Reading a nanobody interface on a bacterial pyrophosphokinase, one mutant at a time

How does a small protein hold a surface that is partly greasy and partly charged? The target here is 2-amino-4-hydroxy-6-hydroxymethyldihydropteridine pyrophosphokinase from Bacteroidota, an enzyme of folate biosynthesis. The site offers hydrophobic side chains (Val131, Val134, Leu150, Val162, Val167, Ile169) set among positive ones (Arg127, Arg139) and negative ones (Glu135, Asp154, Glu164). A binder has to cover the first kind and answer the charges of the others.

Target sequence: MTEGIYLLLGSNLADKKANLTSARKEIDLRLMKESPTSVLRQSTIYETAAWGKTDQPSFYNQVIEVRTNLSPELLLHELLTIEERIGRVRKEKWGARIIDIDILYYHQTILSSVTLQLPHPGIPERRFTLVPLVELAPRFIHPVLNKTQLTLLDECNDPLDVTEAEVKI

The binder is a nanobody, which reaches its target through three loops, CDR1, CDR2 and CDR3. Its residues are numbered sequentially along the chain shown.

Starting binder sequence: QVQLVESGGGLVQVGGSLRLSCVVSGSTSRPLTMGWYRQAPGKRREMVADIYLDGDTDYAGSVKGRFTISRDNAKKTSYLQMNNVKPEDTGVYYCRLVTVRSYWGQGTQVTVSS

The two are predicted to dock like this:
């Protein structure tokens, strides 16, 4: 499997689920000009500790698959605009963001510029990224490592626990 | 916590059939992928079959058409039906479960004799 555009949504402040929902809605609306439906699939929302040794609040993370005719750079521009709009209520402009939106994969594109790296360099080292990727696209191939998401998760040494954030009744 | 227990291995004649089972016990997140891998003496562990969340399946080329993977979510069990077995199917068969982590069984020996 070599086609797909995958984004990682993250929030560790305020109402995390509401922030993720707002991000998906904004992405859908802004990408609608390119396609009748821009958000194709979404993973379960997962909870995890912040990457690294900091004592940051836990994150809610979710992967979505999108469709768009925007170039990777224009897509990044739109996603940064959405982050800024959702994060307008932060106390100071240099403070923590309410929402982060990363491009994980843009099909098989390999890009290394000052503003954008594709595939996202963190993918093989982050369980919170690989778990939702395996949920949606277990057979999708990392174009640099030539491994499926399933193989990457199997090889992942990230000790940070990942749990399902959605309560099932 | 999570345990994978394989059963159904043993001795089987060339051309015969065998059914492997893997029971998942303990509390775990929703299974995303279940699979069967094998290791022949002196070789690397290789994928035999995977079954994904949507029910789609993948098989190694050497077993396609002869082996069938299935899962029973109510029983937390996966199965590998091995038909028309060949000498090259000899090895240790490992059950695999993928949730938020990968889990492996202890393995069950399959020996194909003439």
């Amino acid at each position: 499997m070599t086609e797909g555009i995958y984004l990682l949504l993250g929030s560790n402040l305020a109402d995390k689920k509401a922030n993720l929902t707002s991000a998906r809605k904004e992405i859908d609306l802004r990408l609608m000009k390119e396609s009748p439906t821009s958000v194709l699939r979404q993973s379960t929302i997962y909870e995890t500790a912040a990457w690294g040794k900091t004592d940051q609040p836990s994150f809610y993370n979710q992967v979505i698959e999108v469709r768009t005719n925007l170039s990777p750079e224009l897509l990044l521009h739109e996603l940064l605009t959405i982050e800024e709009r959702i994060g307008r209520v932060r106390k100071e402009k240099w403070g923590a963001r309410i929402i982060d939106i990363d491009i994980l994969y843009y099909h098989q594109t390999i890009l290394s510029s000052v503003t954008l790296q594709l595939p996202h360099p963190g993918i093989p080292e982050r369980r919170f990224t690989l778990v939702p990727l395996v949920e949606l696209a277990p057979r999708f191939i990392h174009p640099v490592l030539n491994k499926t998401q399933l193989t990457l998760l199997d090889e992942c040494n990230d000790p940070l626990d990942v749990t399902e954030a959605e309560v099932k009744i | 916590q999570v345990q994978l227990v394989e059963s159904g291995g043993g001795l089987v004649q060339v051309g015969g059939s065998l059914r492997l089972s893997c029971v998942v016990s303990g509390s775990t997140s929703r299974p995303l992928t279940m699979g069967w891998y094998r290791q022949a003496p002196g070789k690397r562990r290789e994928m035999v079959a995977d079954i994904y969340l949507d029910g789609d399946t993948d098989y190694a080329g050497s077993v396609k058409g002869r082996f069938t993977i299935s899962r029973d979510n109510a029983k937390k069990t996966s199965y590998l039906q091995m038909n028309n077995v060949k000498p090259e199917d000899t090895g240790v068969y490992y059950c695999r479960l993928v949730t938020v982590r990968s889990y492996w069984g202890q393995g069950t020996q399959v020996t194909v004799s003439s």

In the starting model, CDR1 places Arg30 and Leu32 at the target's Glu135 and Thr33 on its Leu150. In CDR2, Tyr52 packs on the target's Pro138 and Arg139, while Asp56 and Asp58 form salt bridges with that same arginine. In CDR3, Arg96 pairs with the target's Asp154, Val98 packs on Leu150, and Val100 covers Val131 and Val162.

Both the structures and the binding outcomes are computed from modeled complexes; nothing here is measured. Each mutant is compared with the reference, meaning the best design so far, and its mutations are kept only if it is predicted to do better.

1. How does the mutant carrying aspartate 58 to tyrosine in CDR2, with valine 98 to phenylalanine and serine 102 to lysine in CDR3, bind compared with the reference? It is predicted to bind far more weakly, so the starting design remains the reference. There, Asp58 pairs with the target's Arg139, Val98 packs on Leu150, and Ser102 hydrogen-bonds to Asp154. The mutant has no placement reliable enough to read. Tyrosine cannot supply aspartate's negative charge, which may contribute, but three mutations arrive together and none can be singled out.

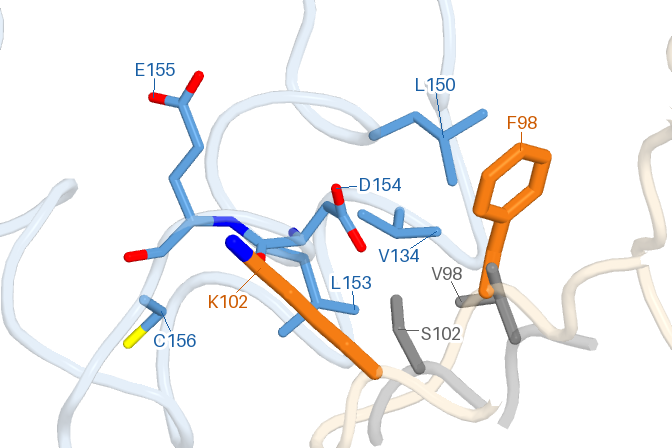
Valine 98 to phenylalanine and serine 102 to lysine, laid onto the earlier design's pose near the target's Leu150 and Asp154, with old side chains gray, new ones orange and target residues blue. Each close-up shows one of several predicted models, with close polar atoms joined by dashes; only those that persist from model to model count as bonds in the text.

2. What happens to affinity when threonine 33 in CDR1 becomes isoleucine, aspartate 58 in CDR2 becomes tryptophan, and arginine 96 in CDR3 becomes lysine? Affinity is predicted to hold about steady, and the reference stays as it was. Ile33 keeps the target's Leu150 and adds Pro138. Trp58 trades a salt bridge with Arg139 for packing on it, and Asp56 loses its own salt bridge there. Lys96 still pairs with Asp154 but no longer packs on Leu150. Probably the added hydrophobic contact offsets the lost charge pairing.

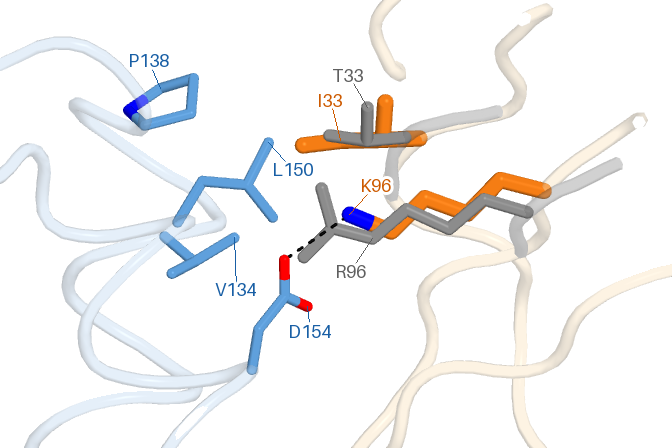
Threonine 33 to isoleucine and arginine 96 to lysine, beside the target's Pro138, Leu150 and Asp154.

3. Suppose arginine 30 in CDR1 were asparagine, and in CDR3 arginine 101 were tyrosine and serine 102 valine. Would this be a poorer binder? Yes, a far poorer one by prediction, and the reference is unchanged. Arg30 gives up its salt bridge with the target's Glu135 and its hydrogen bond to Thr44; Asn30 has a backbone hydrogen bond to Glu164 instead. Tyr101 holds Asp161 by a hydrogen bond rather than a salt bridge, and Val102 swaps a hydrogen bond to Asp154 for packing on Leu153. The binder's Val100 also loses its backbone hydrogen bond to Arg127. The polar losses may add up, but no single one can be blamed.

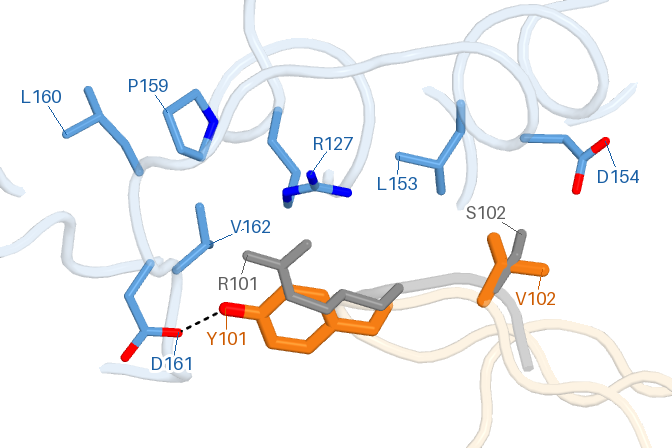
Arginine 101 to tyrosine and serine 102 to valine, near the target's Arg127, Leu153, Asp154 and Asp161.

4. Choose one label for aspartate 54 to serine in CDR2 together with arginine 101 to asparagine in CDR3: beneficial, detrimental or neutral? Neutral, the prediction says, so neither is carried forward. Position 54 has no steady contact with the target before or after. Arg101 sits close to the target's Arg127, a like charge, while also pairing with Asp161; Asn101 drops that salt bridge and hydrogen-bonds to Arg127. Relief from the repulsion plausibly pays for the lost pairing.

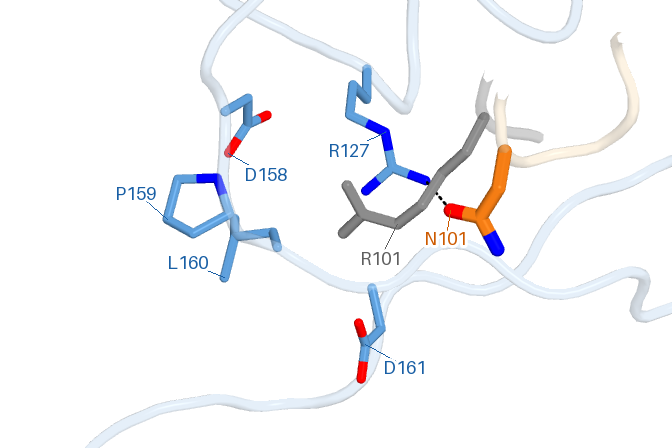
Arginine 101 to asparagine, between the target's Arg127 and Asp161.

5. Is it true, as my colleague thinks, that aspartate 50 to phenylalanine in CDR2, with valine 98 to isoleucine and valine 100 to serine in CDR3, makes a poorer binder than the reference? Yes, your colleague is right as far as the prediction goes: it is much poorer, and the reference stands. Asp50 only grazes the target's Leu150, but Val100 covers Val131 and Val162. Serine is smaller and more polar, so it probably suits that greasy patch less well. The mutant's own pose is too uncertain to confirm this, or to separate the three.

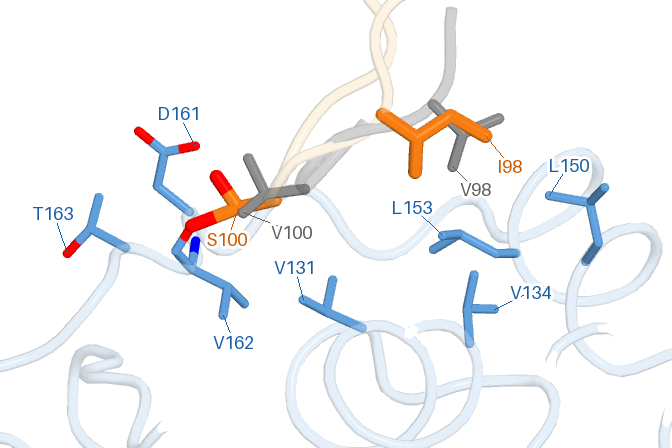
Valine 98 to isoleucine and valine 100 to serine, near the target's Val131, Leu150 and Val162.

6. How does the mutant with leucine 32 to threonine in CDR1 and threonine 57 to histidine in CDR2 bind compared with the reference? Far more weakly, according to the prediction, so the reference does not change. Thr32 still packs on the target's Glu135, and position 57 touches Arg139 only lightly in both versions. The one listed loss is Arg30's hydrogen bond to Thr44. Threonine offers less greasy surface than leucine, a likely handicap, yet these contacts alone don't account for so large a drop.

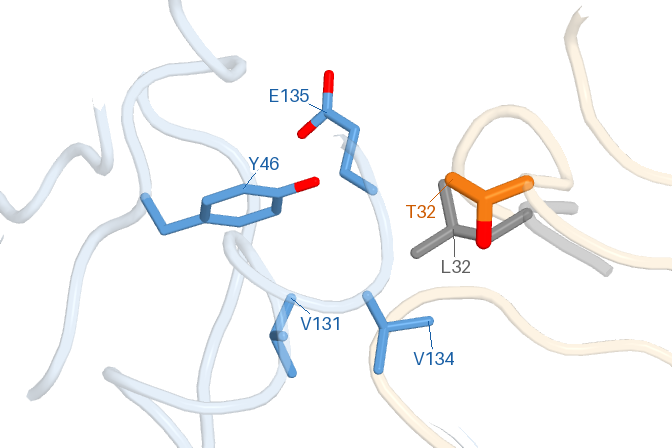
Leucine 32 to threonine, among the target's Tyr46, Val131, Val134 and Glu135.

7. What happens to affinity when CDR1 takes serine 29 to glycine and threonine 33 to valine, and CDR3 takes arginine 101 to asparagine? Affinity is predicted to rise, and all three mutations pass into the new reference. Val33 stays on the target's Leu150, and Asn101 again exchanges the Asp161 salt bridge for a hydrogen bond to Arg127. Position 29 still only brushes Glu164. Val100 shifts from Val131 toward Thr163, while Arg96 and Val98 let go of Leu150. Valine is more hydrophobic than threonine, which may help against leucine, but the gain belongs to the set.

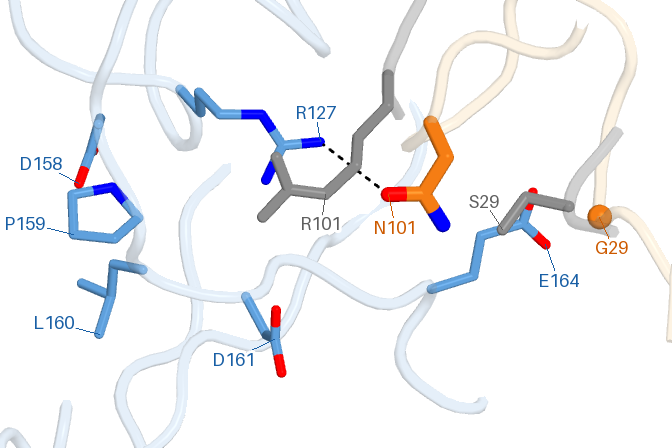
Serine 29 to glycine and arginine 101 to asparagine, near the target's Glu164, Arg127 and Asp161.

8. Suppose tyrosine 52 and aspartate 56, both in CDR2, were glutamate. Would this become a poorer binder? Yes, the prediction makes it far poorer, and the reference is kept. Glu52 still packs on the target's Pro138 and Arg139 and adds a salt bridge to that arginine. Glu56, however, barely reaches Arg139, although its charge is the same as aspartate's. Asp50 gains a salt bridge there too, but Val33 moves from Leu150 to Pro138, and Leu32 loses Val134. Extra negative charge around Arg139 evidently doesn't make up for the rearrangement.

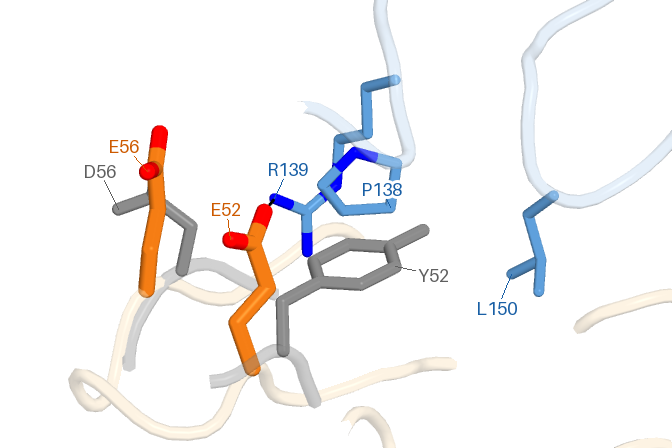
Tyrosine 52 to glutamate and aspartate 56 to glutamate, facing the target's Pro138, Arg139 and Leu150.

9. Choose one label for arginine 30 to threonine in CDR1 together with aspartate 54 to serine in CDR2: beneficial, detrimental or neutral? Beneficial, by prediction, and both join the reference. Arg30 had a salt bridge with the target's Glu135, a hydrogen bond to Thr44 and a backbone hydrogen bond to Glu164. Thr30 keeps the backbone bond and adds another hydrogen bond to Glu164. Ser54, like the aspartate before it, makes no steady contact. A compact polar side chain seems to suit position 30, though the pair was tested only together.

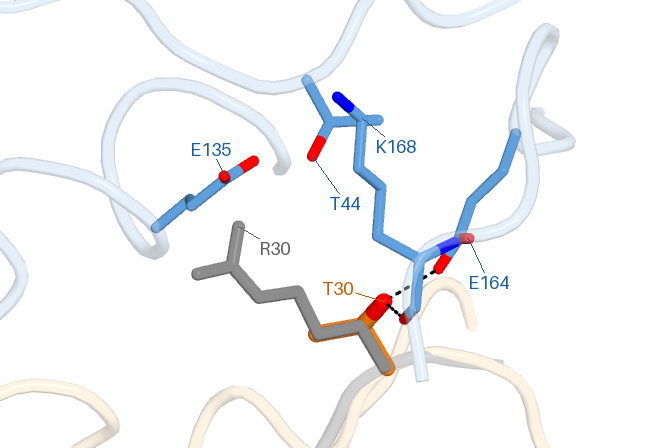
Arginine 30 to threonine, near the target's Thr44, Glu135 and Glu164.

10. Is it true, as my colleague thinks, that turning aspartate 50 and leucine 53 of CDR2 into glycine gives a poorer binder than the reference? Yes, the prediction agrees, and by a wide margin; the reference holds. In the reference, Asp50 lightly touches the target's Leu150 and Leu53 lightly touches Glu135. Such faint contacts don't explain the size of the fall, and the mutant's placement is unreliable. Glycine has no side chain and is flexible, so the loop itself may be loosened.

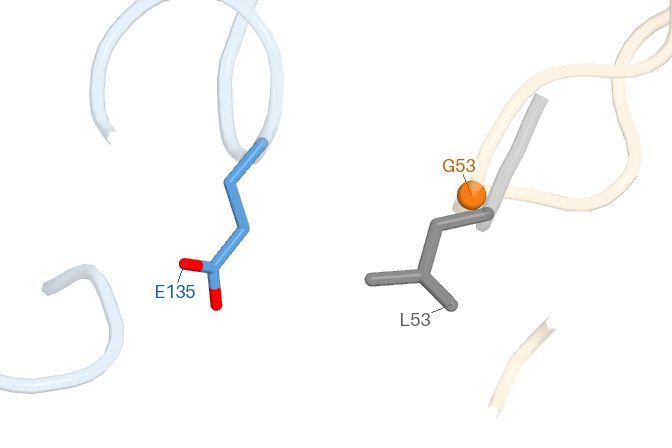
Leucine 53 to glycine, laid onto the earlier design's pose beside the target's Glu135.

11. How does the mutant with threonine 30 to serine in CDR1, aspartate 56 to tyrosine in CDR2 and valine 98 to isoleucine in CDR3 bind compared with the reference? Much more weakly, the model predicts, so nothing is carried forward. Thr30 hydrogen-bonds to the target's Glu164, Asp56 forms a salt bridge with Arg139, and Val98 lightly touches Leu150 and Leu153. Tyrosine has no negative charge to offer Arg139, which is a reasonable suspect. Without a dependable pose, the other two mutations can't be cleared.

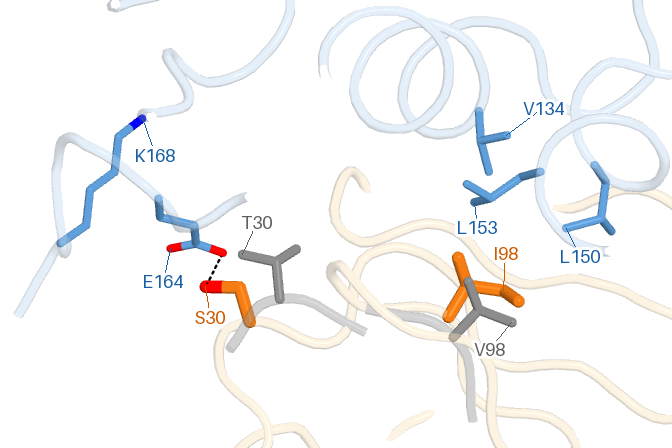
Threonine 30 to serine and valine 98 to isoleucine, near the target's Glu164, Leu150 and Leu153.

12. What happens to affinity when glycine 29 in CDR1 becomes tyrosine and serine 102 in CDR3 becomes threonine? Affinity is predicted to rise, and both mutations enter the reference. Gly29 only skimmed the target's Glu164; Tyr29 packs on Thr163, Glu164, Val167 and Ile169, and its neighbor Ser27 now packs on Ile169 as well. Position 102 makes no steady contact in either version. The large aromatic ring probably accounts for much of the gain by covering hydrophobic surface, though threonine 102 was not tested apart.

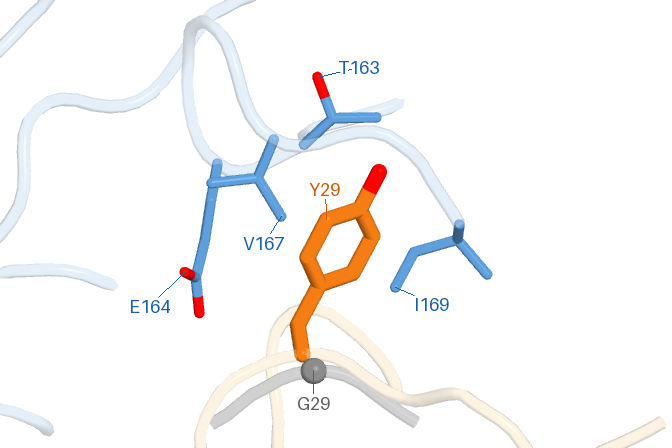
Glycine 29 to tyrosine, against the target's Thr163, Glu164, Val167 and Ile169.

13. Suppose tyrosine 52 and aspartate 58 in CDR2 were both glycine. Would this become a poorer binder? No, about as good as before, by prediction, so the reference keeps its tyrosine and aspartate. Tyr52's packing on the target's Pro138, Arg139 and Leu150 fades to a light touch, and Asp58's salt bridge with Arg139 disappears. Meanwhile Asp50 gains a salt bridge with Arg139, Asp56 adds a backbone hydrogen bond to it, and Val33 packs on Pro138. Neighboring negative charges apparently take over the arginine, offsetting these losses and those of Ser27 on Ile169 and Asn101 at Arg127.

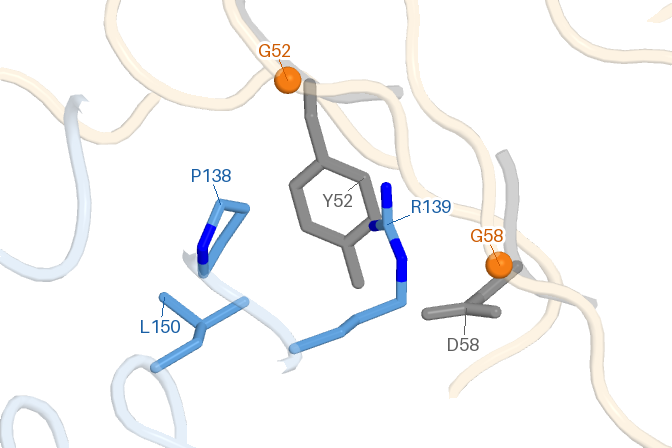
Tyrosine 52 to glycine and aspartate 58 to glycine, by the target's Pro138, Arg139 and Leu150.

14. Choose one label for serine 27 to tyrosine in CDR1, aspartate 50 to glycine in CDR2 and valine 98 to leucine in CDR3: beneficial, detrimental or neutral? Detrimental, and strongly so in the prediction; the reference is untouched. Ser27 packs on the target's Ile169, while Asp50 and Val98 make only slight contact around Leu150. The model finds no settled arrangement for the mutant, so the contacts cannot say which mutation does the harm.

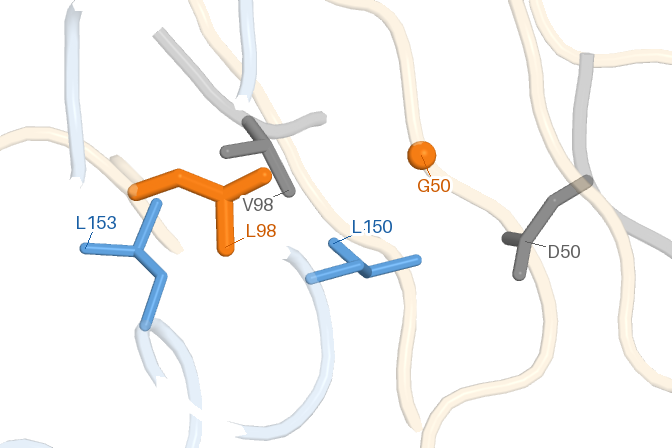
Aspartate 50 to glycine and valine 98 to leucine, near the target's Leu150 and Leu153.

15. Is it true, as my colleague thinks, that leucine 32 to tryptophan in CDR1 with tyrosine 52 to isoleucine in CDR2 binds more poorly than the reference? Yes, your colleague's view matches the prediction, which is far poorer, and the reference remains. Trp32 actually touches more of the target: Tyr46 and Val131 as well as Val134 and Glu135. Ile52 keeps Pro138 and Arg139 but loses Leu150. Yet Tyr29 loses Thr163 and Val167, and Ser27 loses Ile169. The bulk of tryptophan may cost its neighbors their places, though isoleucine 52 could share the blame.

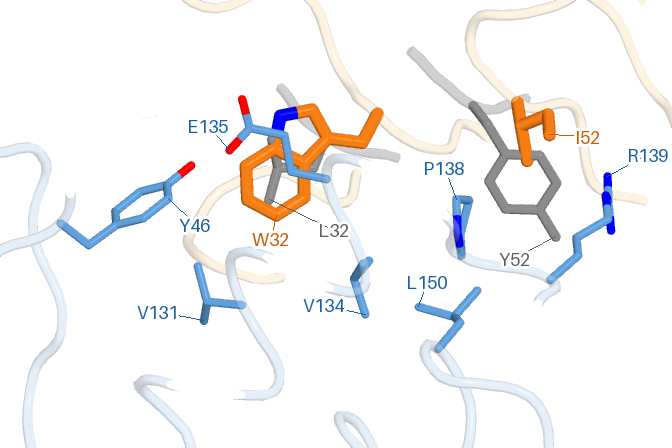
Leucine 32 to tryptophan and tyrosine 52 to isoleucine, among the target's Tyr46, Val131, Val134, Pro138 and Arg139.

16. How does the mutant with tyrosine 29 to valine and valine 33 to isoleucine in CDR1, and valine 100 to tyrosine in CDR3, bind compared with the reference? Far more weakly, in the model's estimate, so the reference stays. Tyr29 spans four target residues from Thr163 to Ile169, Val33 packs on Leu150, and Val100 packs on Tyr46, Val162 and Thr163. Valine is too small to cover all that tyrosine does, and tyrosine may be too large for position 100. With no trustworthy pose, both remain guesses.

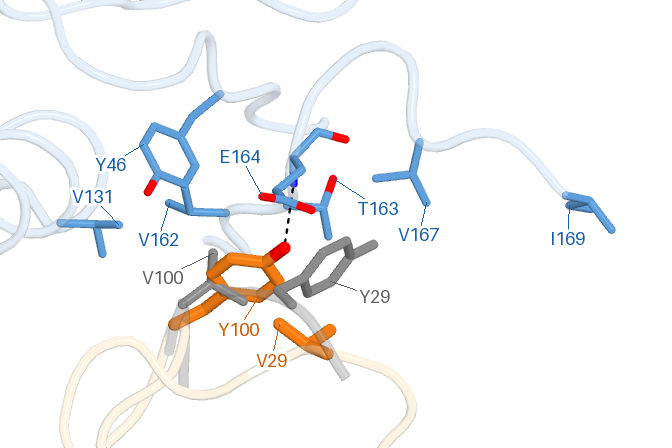
Tyrosine 29 to valine and valine 100 to tyrosine, near the target's Tyr46, Val162, Thr163, Val167 and Ile169.

17. What happens to affinity when tyrosine 29 in CDR1 becomes arginine and aspartate 56 in CDR2 becomes asparagine? Affinity is predicted to fall steeply, and neither mutation is kept. Arg29 merely grazes the target's Thr163 and Glu164 and loses Val167 and Ile169, while Ser27 also leaves Ile169. Asn56 has no charge, and its salt bridge with Arg139 dwindles to a faint touch. Losing the aromatic cover and losing the charge pair are both likely costs, and their shares can't be divided.

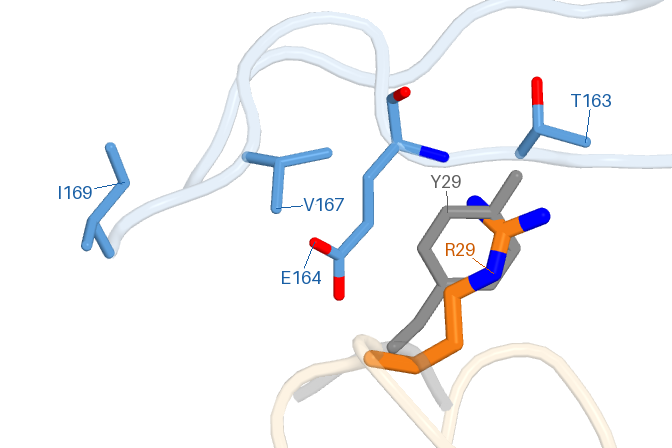
Tyrosine 29 to arginine, near the target's Thr163, Glu164, Val167 and Ile169.

18. Suppose serine 27 were isoleucine and leucine 32 valine, both in CDR1, and asparagine 101 in CDR3 were aspartate. Would this become a poorer binder? Yes, a far poorer one by prediction, and the reference is retained. Ser27 packs on the target's Ile169, Leu32 on Val134 and Glu135, and Asn101 hydrogen-bonds to Arg127. Aspartate's charge is opposite to that arginine's, so charge alone doesn't explain the fall. Valine is shorter than leucine and may cover less, but the mutant's pose is too unsure to tell.

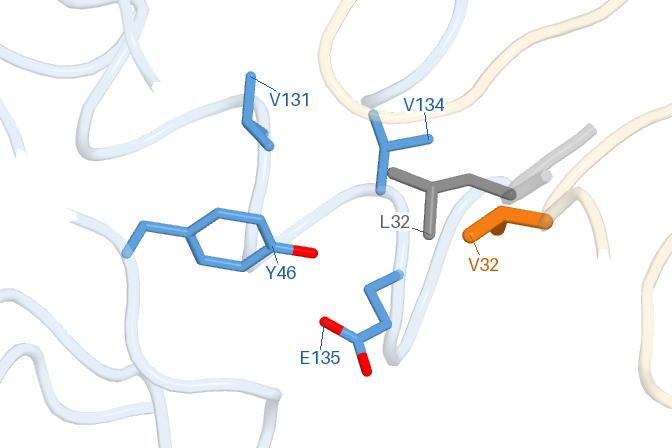
Leucine 32 to valine, among the target's Tyr46, Val131, Val134 and Glu135.

The best design overall is therefore the mutant from paragraph 12. It carries tyrosine 29, threonine 30, valine 33, serine 54, asparagine 101 and threonine 102, and is predicted to bind far better than the starting binder.

Final binder sequence: QVQLVESGGGLVQVGGSLRLSCVVSGSTYTPLVMGWYRQAPGKRREMVADIYLSGDTDYAGSVKGRFTISRDNAKKTSYLQMNNVKPEDTGVYYCRLVTVNTYWGQGTQVTVSS

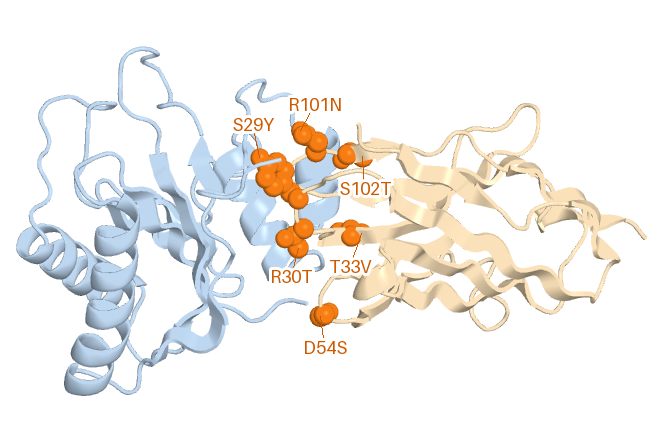
The whole final complex, with the target pale blue, the binder pale orange, and the side chains that differ from the start shown as orange spheres.

What, then, does this target want from a binder? In CDR1, the predictions favor a large aromatic at position 29, lying over Thr163, Glu164, Val167 and Ile169; valine and arginine there both appear in much poorer mutants. They favor a small hydroxyl-bearing threonine at 30, facing Glu164, and leucine at 32, where threonine, tryptophan and valine all accompany large losses. Valine at 33 suits Leu150.

In CDR2, keep aspartate at 56 for Arg139: glutamate, tyrosine and asparagine all coincide with steep falls, never tested alone. Positions 52 and 58 are more forgiving, since glycine at both is predicted to cost little. Aspartate 50 touches the target only lightly, yet every mutant that changes it fares badly, so leave it alone.

In CDR3, a positive charge at 96 answers Asp154, with lysine apparently able to stand in for arginine. Valine at 100 fits the patch around Val162, whereas serine and tyrosine both appear in failing sets. Asparagine at 101 meets Arg127 without adding a like charge. Valine 98 is best left as it is, although its substitutions always came with others.

Above all, avoid judging a mutation by its own contacts alone: tryptophan 32 gains several while its neighbors lose theirs, and the prediction worsens.